# Side-chain changes in an antibody Fv modelled against a pseudouridine synthase

Target, a pseudouridine synthase from Cellvibrionaceae (possibly a single domain of it): MTAVLSILSAIETELKSTQLWSEQRPSDEALASSQPFCIDTLTLPQWIQFVLLERLKHMIKLDTPLPAQCGVAPMAEEYFKPTNDGQRLIALLNELDQVLSRQTTR

Starting Fv: VH: QVQLQQSGGGSVKPGGSLKLSCSASGFDFTTAAMSWVRQTPEKRLEWVASMGVGGRIKYPDTVKGRFTISRDTVKNIVYLQMSSLRSEDTAMYYCVRRIFYKLYWGQGTTVTVSS VL: DVLLTQTPLSLPVSLGEQASISCRSSQSLVNSRFGRDLEWYLQKPGQSPKLLIYKASNRASGVPDRFSGSGSGTDFTLKISRVEAEDLGIYYCFQDLHFPLTFGGGTKLEIK

Predicted starting complex, target first:
């Protein structure tokens, strides 16, 4: 669990340092989107901040089994094309999936 | 629903300038990656500019130094400023917003460069 | 630059026949993490191009299952199992893995 929390912290730091961290929480309606990654209502950085990070931290706090992977790195690669602005964030998201697969033994 | 509305095309002599506009309606976005793609009279598609979500801008060598992409995030408008226009720049210009594998194309704006 | 060579340039078919369009890339389109970065577009007369296939083989939302994409590395194929009248137009392949972004030259599908 410590390795996962460390990567979540690094993702948060990266979002902040690249000015992708939002100061304002999206509406409950936007967060309740039925589309994958809330693509109709959120940017991918918003989804990472308000959905991914919050859910994983909550699951860790409750000692709930974590998923074997989140699969966000491929979506982030597409989000930042064609200029490739988010390479460090993509690398962190890929590392998150690698750590999740090792930790779960599932 | 995302809609992209384009304006600003027309006819100009070689060496002239035009500024194309692409405005968005029906959605809330301020940091989307935006691209301009042109279609020549011969029906070839050519990419001409992109602005990424982080603000990085890319151009192919064919237009670098002559074309400038910019954005007004308050008005939700993307621009393509074209200068030093040549006859080979004659095309239908499309603005394109990509949300993963969902693409939103504007209706196209014709630019004609002729003496 | 990555050159995408499409063949044939013009493809006349009868309704109900299979059509096959080839796209060859001068460089590999394999992304080591995430597959093959080749897309197919259809431009119907008077319309903007529309995405048919992404990542070489995945149909975009709302695309009929008579469209299929395949290929690897540098050689890609779009197939239409039974051509319908609404399928006519110009087909383009596109890559966004290598800079600059490039399109194939197009294949015009014509009904005989």
């Amino acid at each position: 669990m410590t390795a996962v929390l460390s990567i979540l912290s690094a993702i948060e730091t990266e979002l902040k340092s690249t000015q992708l961290w939002s100061e304002q929480r999206p509406s409950d309606e936007a967060l309740a989107s039925s589309q994958p990654f809330c693509i109709d209502t959120l940017t991918l950085p918003q989804w990472i901040q308000f959905v991914l990070l919050e859910r994983l931290k909550h699951m860790i706090k409750l000692d709930t089994p974590l998923p074997a992977q989140c699969g966000v790195a491929p979506m982030a690669e597409e989000y930042f094309k064609p200029t490739n602005d988010g390479q460090r964030l993509i690398a962190l998201l890929n590392e998150l999936d690698q750590v999740l697969s090792r930790q779960t033994t599932r | 629903q995302v809609q992209l509305q384009q304006s600003g095309g027309g006819s100009v002599k070689p060496g002239g300038s035009l500024k194309l506009s692409c405005s968005a309606s029906g959605f809330d976005f301020t940091t989307a990656a935006m691209s301009w793609v042109r279609q020549t009279p011969e029906k070839r598609l050519e990419w001409v500019a992109s602005m990424g979500v982080g603000g990085r801008i890319k151009y192919p060598d064919t237009v670098k130094g002559r074309f400038t992409i910019s954005r007004d995030t308050v008005k939700n408008i993307v621009y393509l400023q074209m200068s030093s226009l040549r006859s080979e720049d004659t095309a239908m210009y499309y603005c394109v917003r990509r949300i993963f594998y969902k693409l939103y194309w504007g209706q196209g704006t014709t630019v004609t460069v002729s003496s | 630059d990555v050159l995408l060579t499409q063949t044939p340039l013009s493809l006349p078919v009868s309704l109900g026949e299979q059509a096959s369009i080839s796209c060859r890339s001068s460089q590999s389109l394999v992304n080591s993490r995430f597959g093959r970065d080749l897309e197919w577009y259809l431009q119907k007369p008077g319309q903007s191009p529309k995405l048919l296939i992404y990542k070489a083989s995945n149909r975009a939302s709302g695309v009929p299952d008579r469209f299929s994409g395949s290929g690897s590395g540098t050689d890609f194929t779009l197939k239409i199992s039974r051509v319908e009248a609404e399928d006519l137009g110009i087909y383009y392949c596109f890559q966004d893995l290598h800079f600059p972004l490039t399109f194939g030259g197009g294949t015009k599908l014509e009904i005989k």

Binder residues are marked HC (heavy chain) or LC (light chain) and numbered sequentially along each chain. Residues without a prefix belong to the target.

The site centred on a helical stretch bearing Pro74, Met75, Glu77, Glu78, Tyr79 and Phe80, and on the following loop from Lys81 to Asp85. Nearby lay helical Leu44 and the loop residues Leu20, Ile39, Asp40, Leu42 and Thr43.

All structures and effects on binding were computed, and none was measured. Each mutant was built on and compared with the reference, meaning the best design up to that point, initially the starting Fv.

## CDR-H2 and CDR-H1

HC Arg56 to Met was predicted to be very harmful. The arginine had formed a salt bridge with Asp85, hydrogen-bonded to the Thr83 backbone and rested against both residues. The mutant could not be placed on the target with confidence. Methionine is long but has neither a charge nor a side-chain hydrogen-bond donor, which this polar loop probably required.

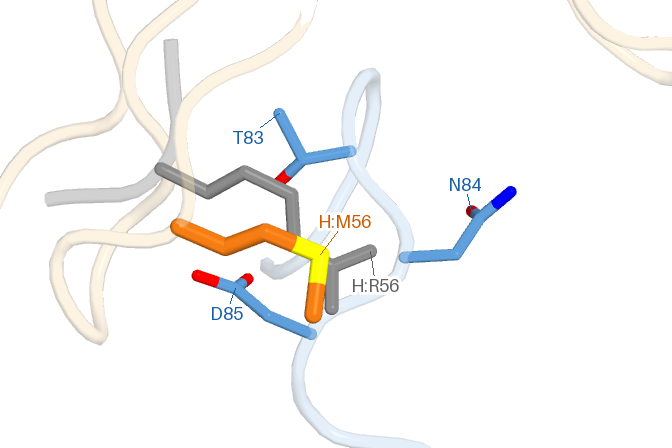
HC Arg56 to Met beside Thr83, Asn84 and Asp85, with the old side chain in gray, the new one in orange and target residues in blue. Each close-up shows one of several predicted models, with close polar atoms joined by dashes; the text goes by what most predictions agree on, which may be fewer bonds.

With HC Thr31 to Val, computed binding went down. The threonine had only grazed Thr43 and Tyr79, and the mutant gave no reliable pose. Such light contacts explain little, although a wholly nonpolar side chain may have been ill suited to the rim of the interface.

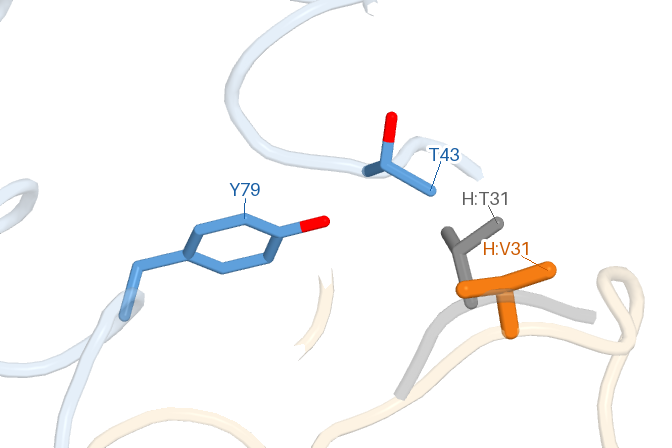
HC Thr31 to Val, shown with Thr43 and Tyr79.

HC Val53 to Trp scored far below the reference. Valine had lain against the rings of Tyr79 and Phe80. No dependable complex emerged with tryptophan, which was probably too bulky for that space.

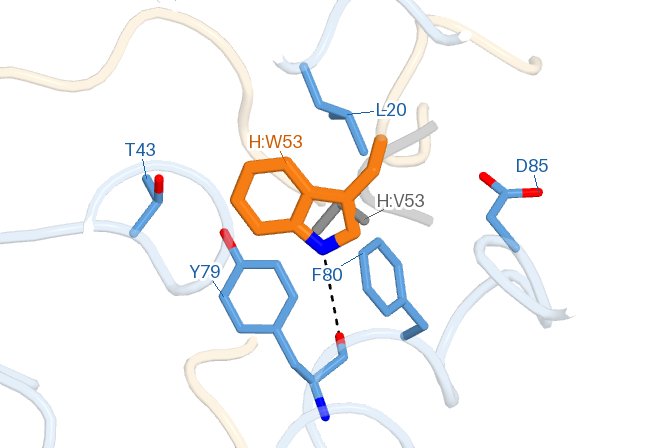
HC Val53 to Trp among Leu20, Thr43, Tyr79, Phe80 and Asp85.

HC Met51 to Ser was strongly disfavored by the calculation. The methionine had scarcely reached Thr83, yet the binding mode became uncertain without it. Target contacts did not account for this, and the larger side chain may instead have supported CDR-H2 from within the antibody.

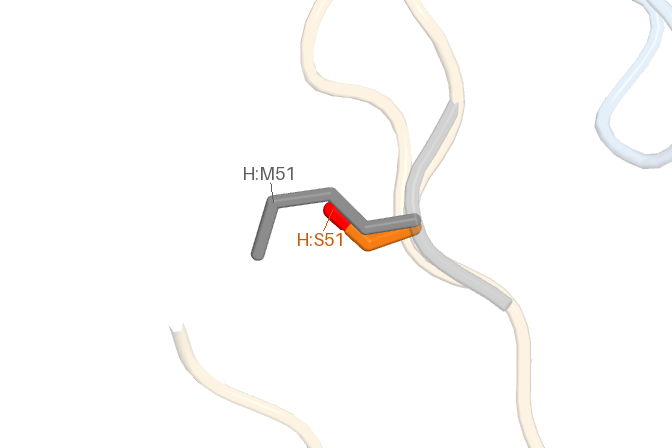
HC Met51 to Ser, with no target residue near enough to be drawn.

## The HC loops and CDR-L3

HC Phe100 to Ile was predicted to bind much worse. The CDR-H3 phenylalanine had occupied a largely hydrophobic patch formed by Ile39, Leu44, Met75, Glu78 and Tyr79. Isoleucine left the pose unresolved, perhaps because a short, branched side chain could not span this surface.

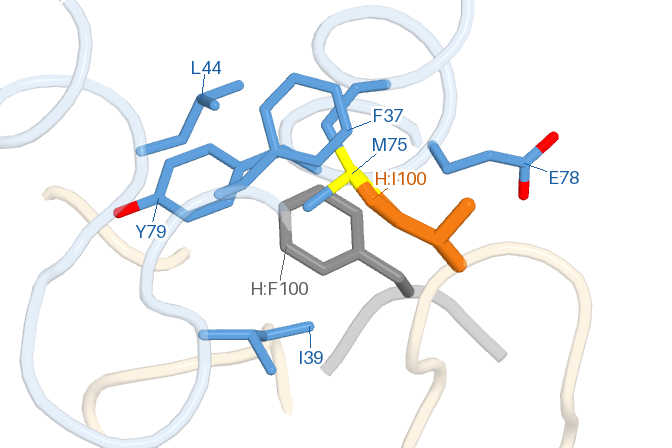
HC Phe100 to Ile amid Phe37, Ile39, Leu44, Met75, Glu78 and Tyr79.

Computed binding fell sharply for HC Lys58 to Tyr. The lysine had leaned on Thr83, whereas the mutant had no trustworthy placement. A rigid ring may have fitted less easily beside the target loop than a slender, flexible chain.

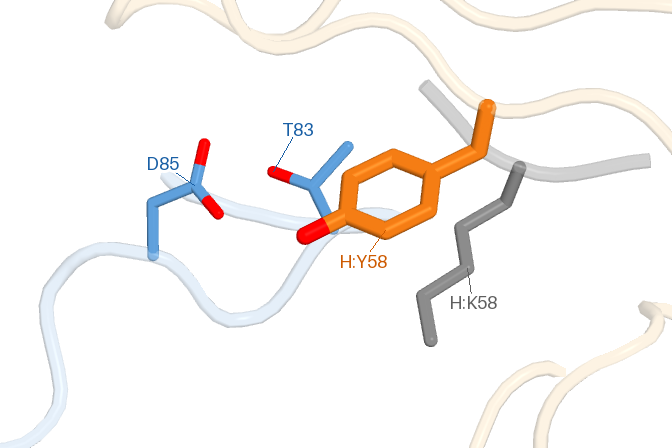
HC Lys58 to Tyr next to Thr83 and Asp85.

HC Phe100 to Leu scored well below the reference. No confident arrangement replaced the ring's contacts with the patch around Met75 and Tyr79. Leucine branches farther from the backbone than isoleucine, so the position of the branch was unlikely to be the main problem.

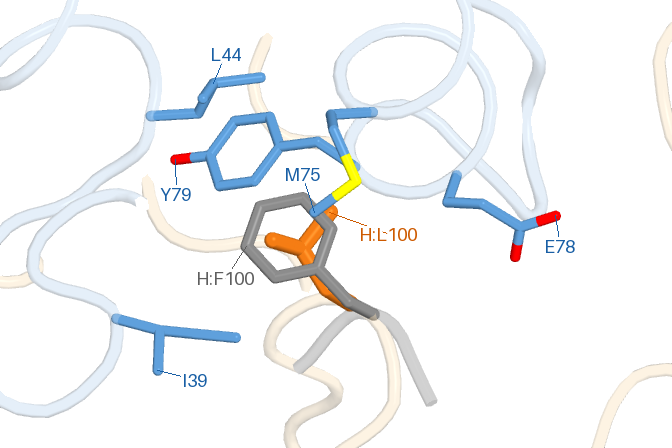
HC Phe100 to Leu facing Ile39, Leu44, Met75, Glu78 and Tyr79.

The calculation heavily disfavored HC Phe100 to Met. Despite its reach and flexibility, methionine gave no credible pose on the same patch. Together with isoleucine and leucine, it suggested that hydrophobicity alone was insufficient and that a broad aromatic face mattered.

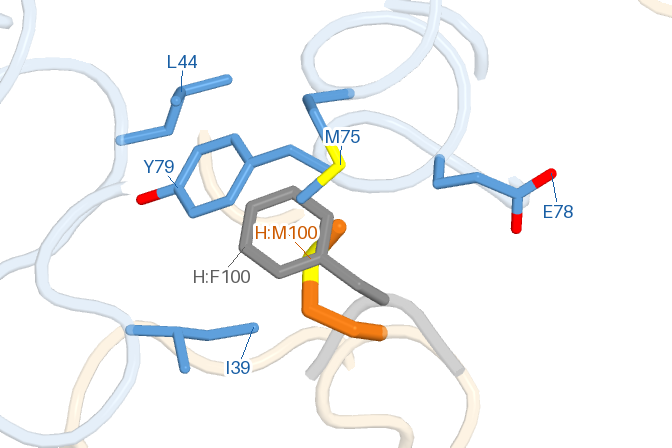
HC Phe100 to Met with Ile39, Leu44, Met75, Glu78 and Tyr79.

LC Asp96 to Ser was predicted to be highly harmful. This CDR-L3 aspartate had lain against Lys81 and formed a salt bridge with it, while also sitting near the like charge of Glu78. With serine, the complex could not be modelled reliably. The pairing with Lys81 was apparently worth more than any relief from repulsion.

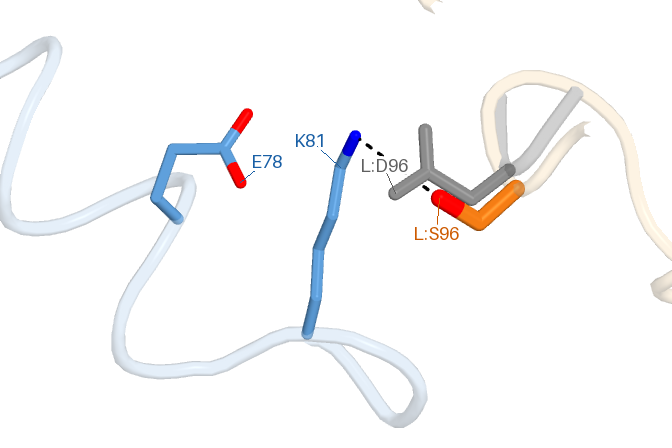
HC and LC residues aside from LC Asp96 to Ser are not the focus of this view, which shows that change with Glu78 and Lys81.

HC Thr31 to Lys was predicted to be harmless, scoring about level with the reference, which was retained. Where threonine had brushed Thr43 and Tyr79, lysine brushed only Tyr79. Taken with the valine mutant, this suggested a peripheral position that tolerated polar side chains of quite different lengths.

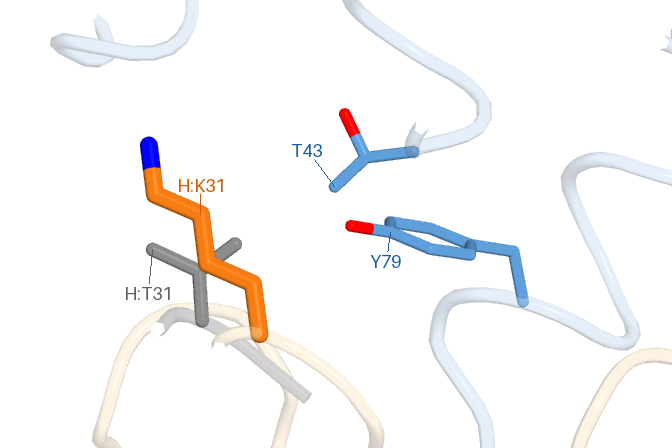
HC Thr31 to Lys near Thr43 and Tyr79.

## CDR-H3 and CDR-L1

HC Phe100 to Trp was predicted to bind better and became the new reference. Tryptophan kept the packing on Ile39, Leu44, Met75 and Tyr79, gave up that on Glu78, and added a hydrogen bond to the Leu42 backbone. The indole offers both a wide aromatic surface and an NH donor, a combination that plausibly suited a hydrophobic patch edged by exposed backbone.

The pose also shifted. The backbones of HC Gly55 and HC Arg56 gained hydrogen bonds to Asp85, and HC Lys102 gained one to the Asp40 backbone. The salt bridges from HC Arg56 to Asp85 and from HC Arg98 to Glu78 were lost, as was the hydrogen bond from LC Asn31 to Glu77. The predicted gain therefore reflected a rearranged interface as well as a new ring.

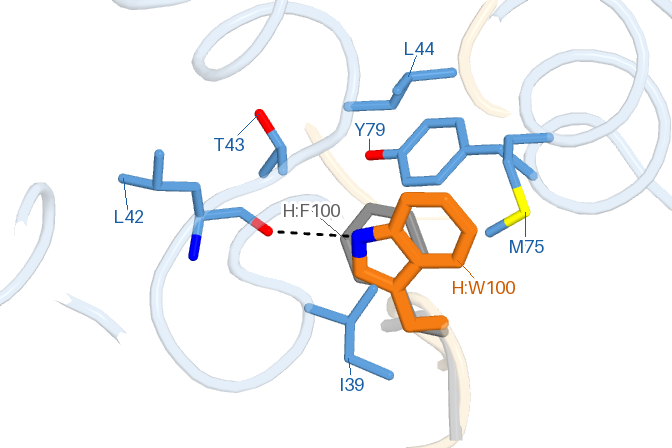
HC Phe100 to Trp with Ile39, Leu42, Thr43, Leu44, Met75 and Tyr79, the old binder being superposed on the new pose.

HC Ile99 to Arg lowered computed binding. Isoleucine had rested on Thr43, whereas arginine hydrogen-bonded to the backbone at Ile39 and Leu42, and HC Arg98 recovered its salt bridge with Glu78. However, the hydrogen bonds from HC Trp100 to Leu42 and from HC Tyr101 to Glu78 disappeared, along with the packing of HC Ser50 on Pro82. The arginine may have competed with the neighboring tryptophan for the Leu42 backbone.

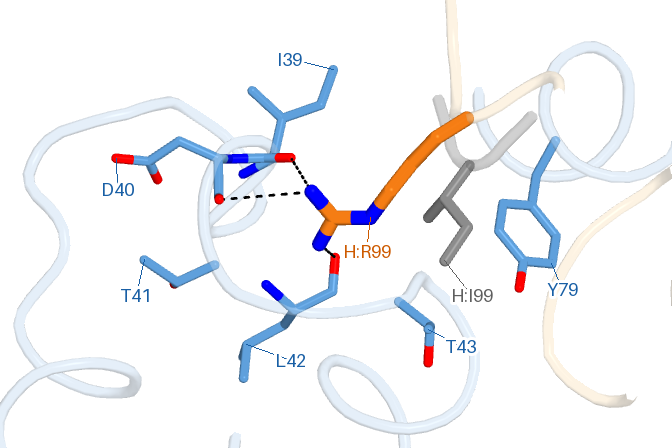
HC Ile99 to Arg alongside Ile39, Asp40, Thr41, Leu42, Thr43 and Tyr79.

LC Phe34 to Arg was predicted to be helpful and was carried forward with HC Trp100 as the reference. The phenylalanine had contacted Pro74, Met75 and Glu78. Arginine lay along Pro74, Glu77 and Glu78 and formed a salt bridge with Glu78, while HC Tyr101 gained packing on Ile39. A long cationic side chain probably matched this acidic helix face better than a neutral ring, even with the positive charge of Lys81 close by.

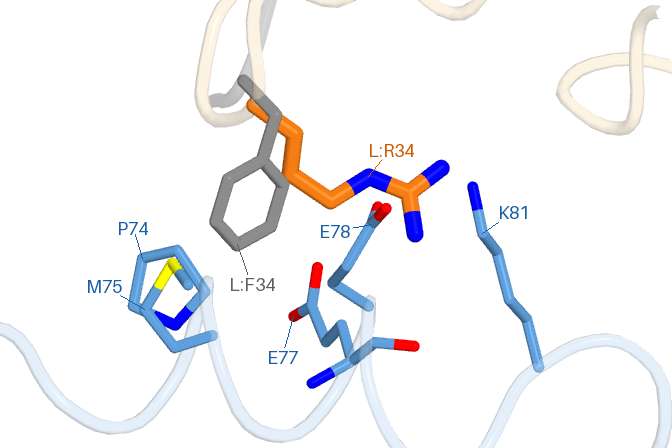
LC Phe34 to Arg against Pro74, Met75, Glu77, Glu78 and Lys81.

## CDR-H2 and the LC framework

HC Ile57 to Asp was predicted to bind far worse. Both side chains made only glancing contact with Thr83, but the adjacent HC Arg56 lost its backbone hydrogen bond to Asp85. Exchanging a hydrophobic residue for a charged one may have disturbed the conformation of CDR-H2.

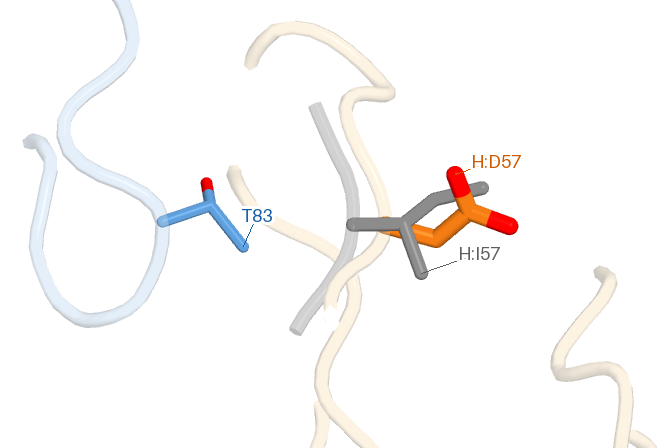
HC Ile57 to Asp near Thr83.

Computed binding dropped steeply with HC Ser50 to Asp. Serine had sat against Pro82, and no well-defined pose was found for the mutant. A somewhat larger, charged group was probably hard to accommodate against the nonpolar proline ring.

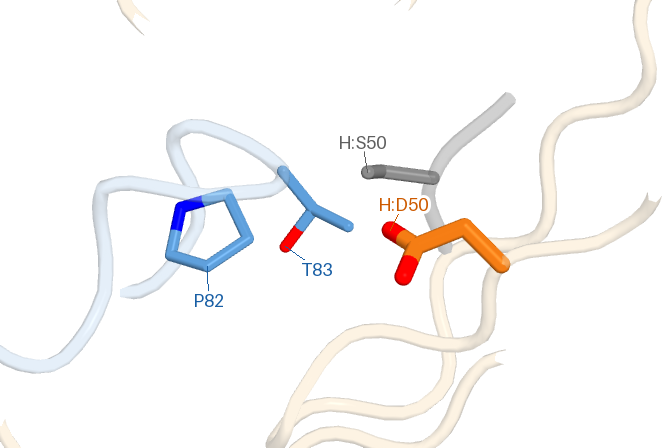
HC Ser50 to Asp beside Pro82 and Thr83.

LC Tyr54 to Ile scored below the reference. This framework tyrosine had just reached Ile39, and isoleucine made no consistent target contact. Elsewhere, HC Val53 moved from Leu20 to Tyr79, HC Ser50 came off Pro82, and HC Ile99 came off Thr43. LC Arg34 gained packing on Lys81, but HC Arg98 also drew near that like charge. The tyrosine may thus have helped indirectly to position the binder.

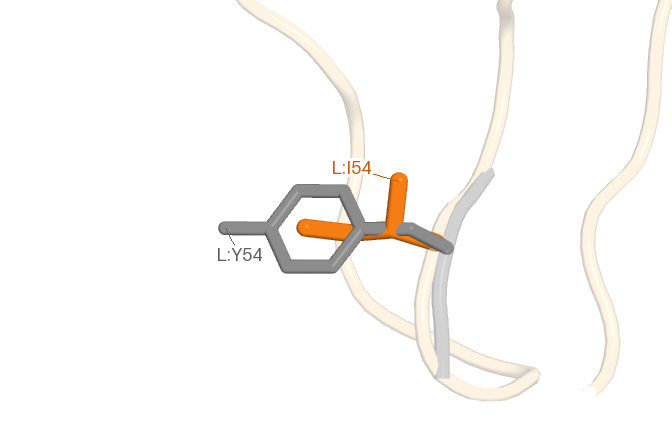
LC Tyr54 to Ile, with the old binder superposed on the new pose and no target residue close enough to be drawn.

HC Gly52 to Pro was strongly disfavored by the calculation. Glycine had lain at the edge of contact with Thr83 and Asp85, and the mutant's placement was uncertain. Proline restricts the backbone and removes its NH, which could have distorted the turn that presented HC Gly54, HC Gly55 and HC Arg56 to Asp85.

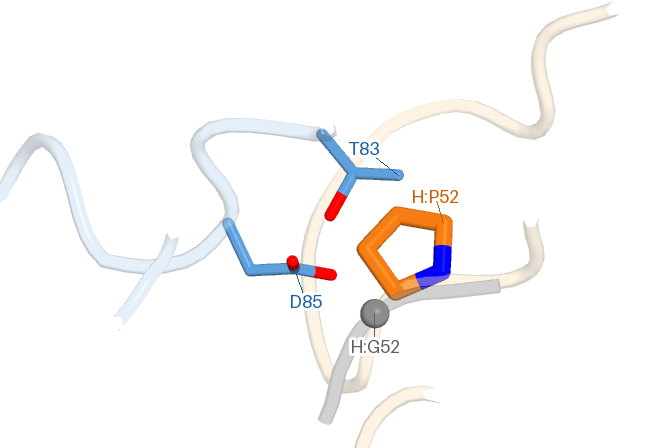
HC Gly52 to Pro with Thr83 and Asp85, the mutant being superposed on the reference pose.

HC Ser50 to Tyr was predicted to be very harmful. Tyrosine kept the contact with Pro82 and extended it to Thr83. HC Thr31 gained packing on Leu20 and a hydrogen bond to Thr43, and HC Val53 gained packing on Tyr79. However, HC Arg56 lost its hydrogen bonds to the backbone of Thr83 and Asn84, and HC Lys58 no longer rested on Thr83. The ring probably wedged CDR-H2 away from the target loop. Together with the aspartate mutant, this pointed to a need for a small, neutral residue.

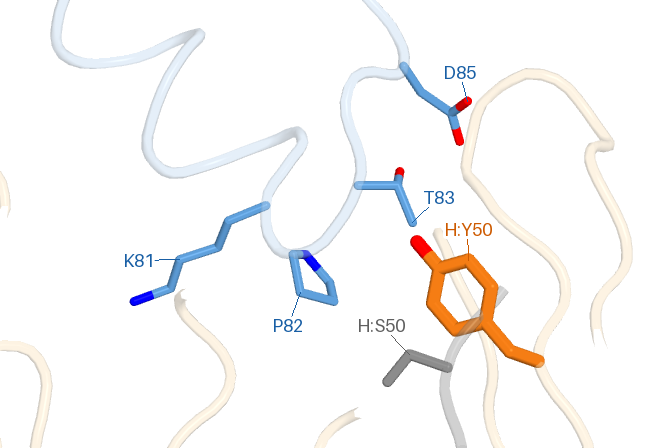
HC Ser50 to Tyr among Lys81, Pro82, Thr83 and Asp85.

## The complete interface

The best design combined HC Phe100 to Trp with LC Phe34 to Arg. It was predicted to bind far better than the starting Fv, and its interface was modelled with confidence.

Final Fv: VH: QVQLQQSGGGSVKPGGSLKLSCSASGFDFTTAAMSWVRQTPEKRLEWVASMGVGGRIKYPDTVKGRFTISRDTVKNIVYLQMSSLRSEDTAMYYCVRRIWYKLYWGQGTTVTVSS VL: DVLLTQTPLSLPVSLGEQASISCRSSQSLVNSRRGRDLEWYLQKPGQSPKLLIYKASNRASGVPDRFSGSGSGTDFTLKISRVEAEDLGIYYCFQDLHFPLTFGGGTKLEIK

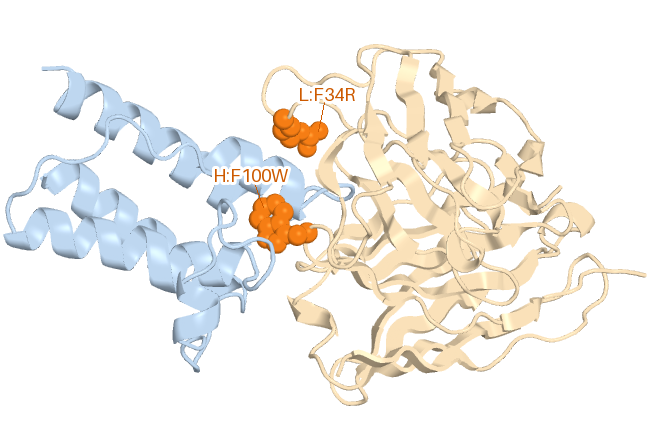
The whole final complex, with the target in pale blue, the binder in pale orange and side chains that differ from the start as orange spheres.

The predictions favored a large aromatic residue at HC position 100 to cover Ile39, Leu44, Met75 and Tyr79, preferably tryptophan, which also hydrogen-bonded to the Leu42 backbone. Beside it, isoleucine was preferred to arginine at HC position 99.

Around the helix, they favored complementary charges. LC Arg34 and LC Lys55 paired with Glu78, LC Arg33 with Glu77, and LC Asp37 and LC Asp96 with Lys81. Of these positions, only LC 34 and LC 96 were varied.

Along the Pro82 to Asp85 loop, they favored a closely fitting CDR-H2, with small HC Ser50 against Pro82, glycines in the turn near Asp85, and HC Arg56 and HC Lys58 hydrogen-bonding to the target backbone.

The changes to avoid, by these calculations, were nonaromatic residues at HC 100, bulky rings at HC 50, 53 or 58, aspartate at HC 50, proline at HC 52, valine at HC 31, and neutral replacements for HC Arg56 or LC Asp96. HC Met51, HC Ile57 and LC Tyr54 were also best retained, although they hardly touched the target.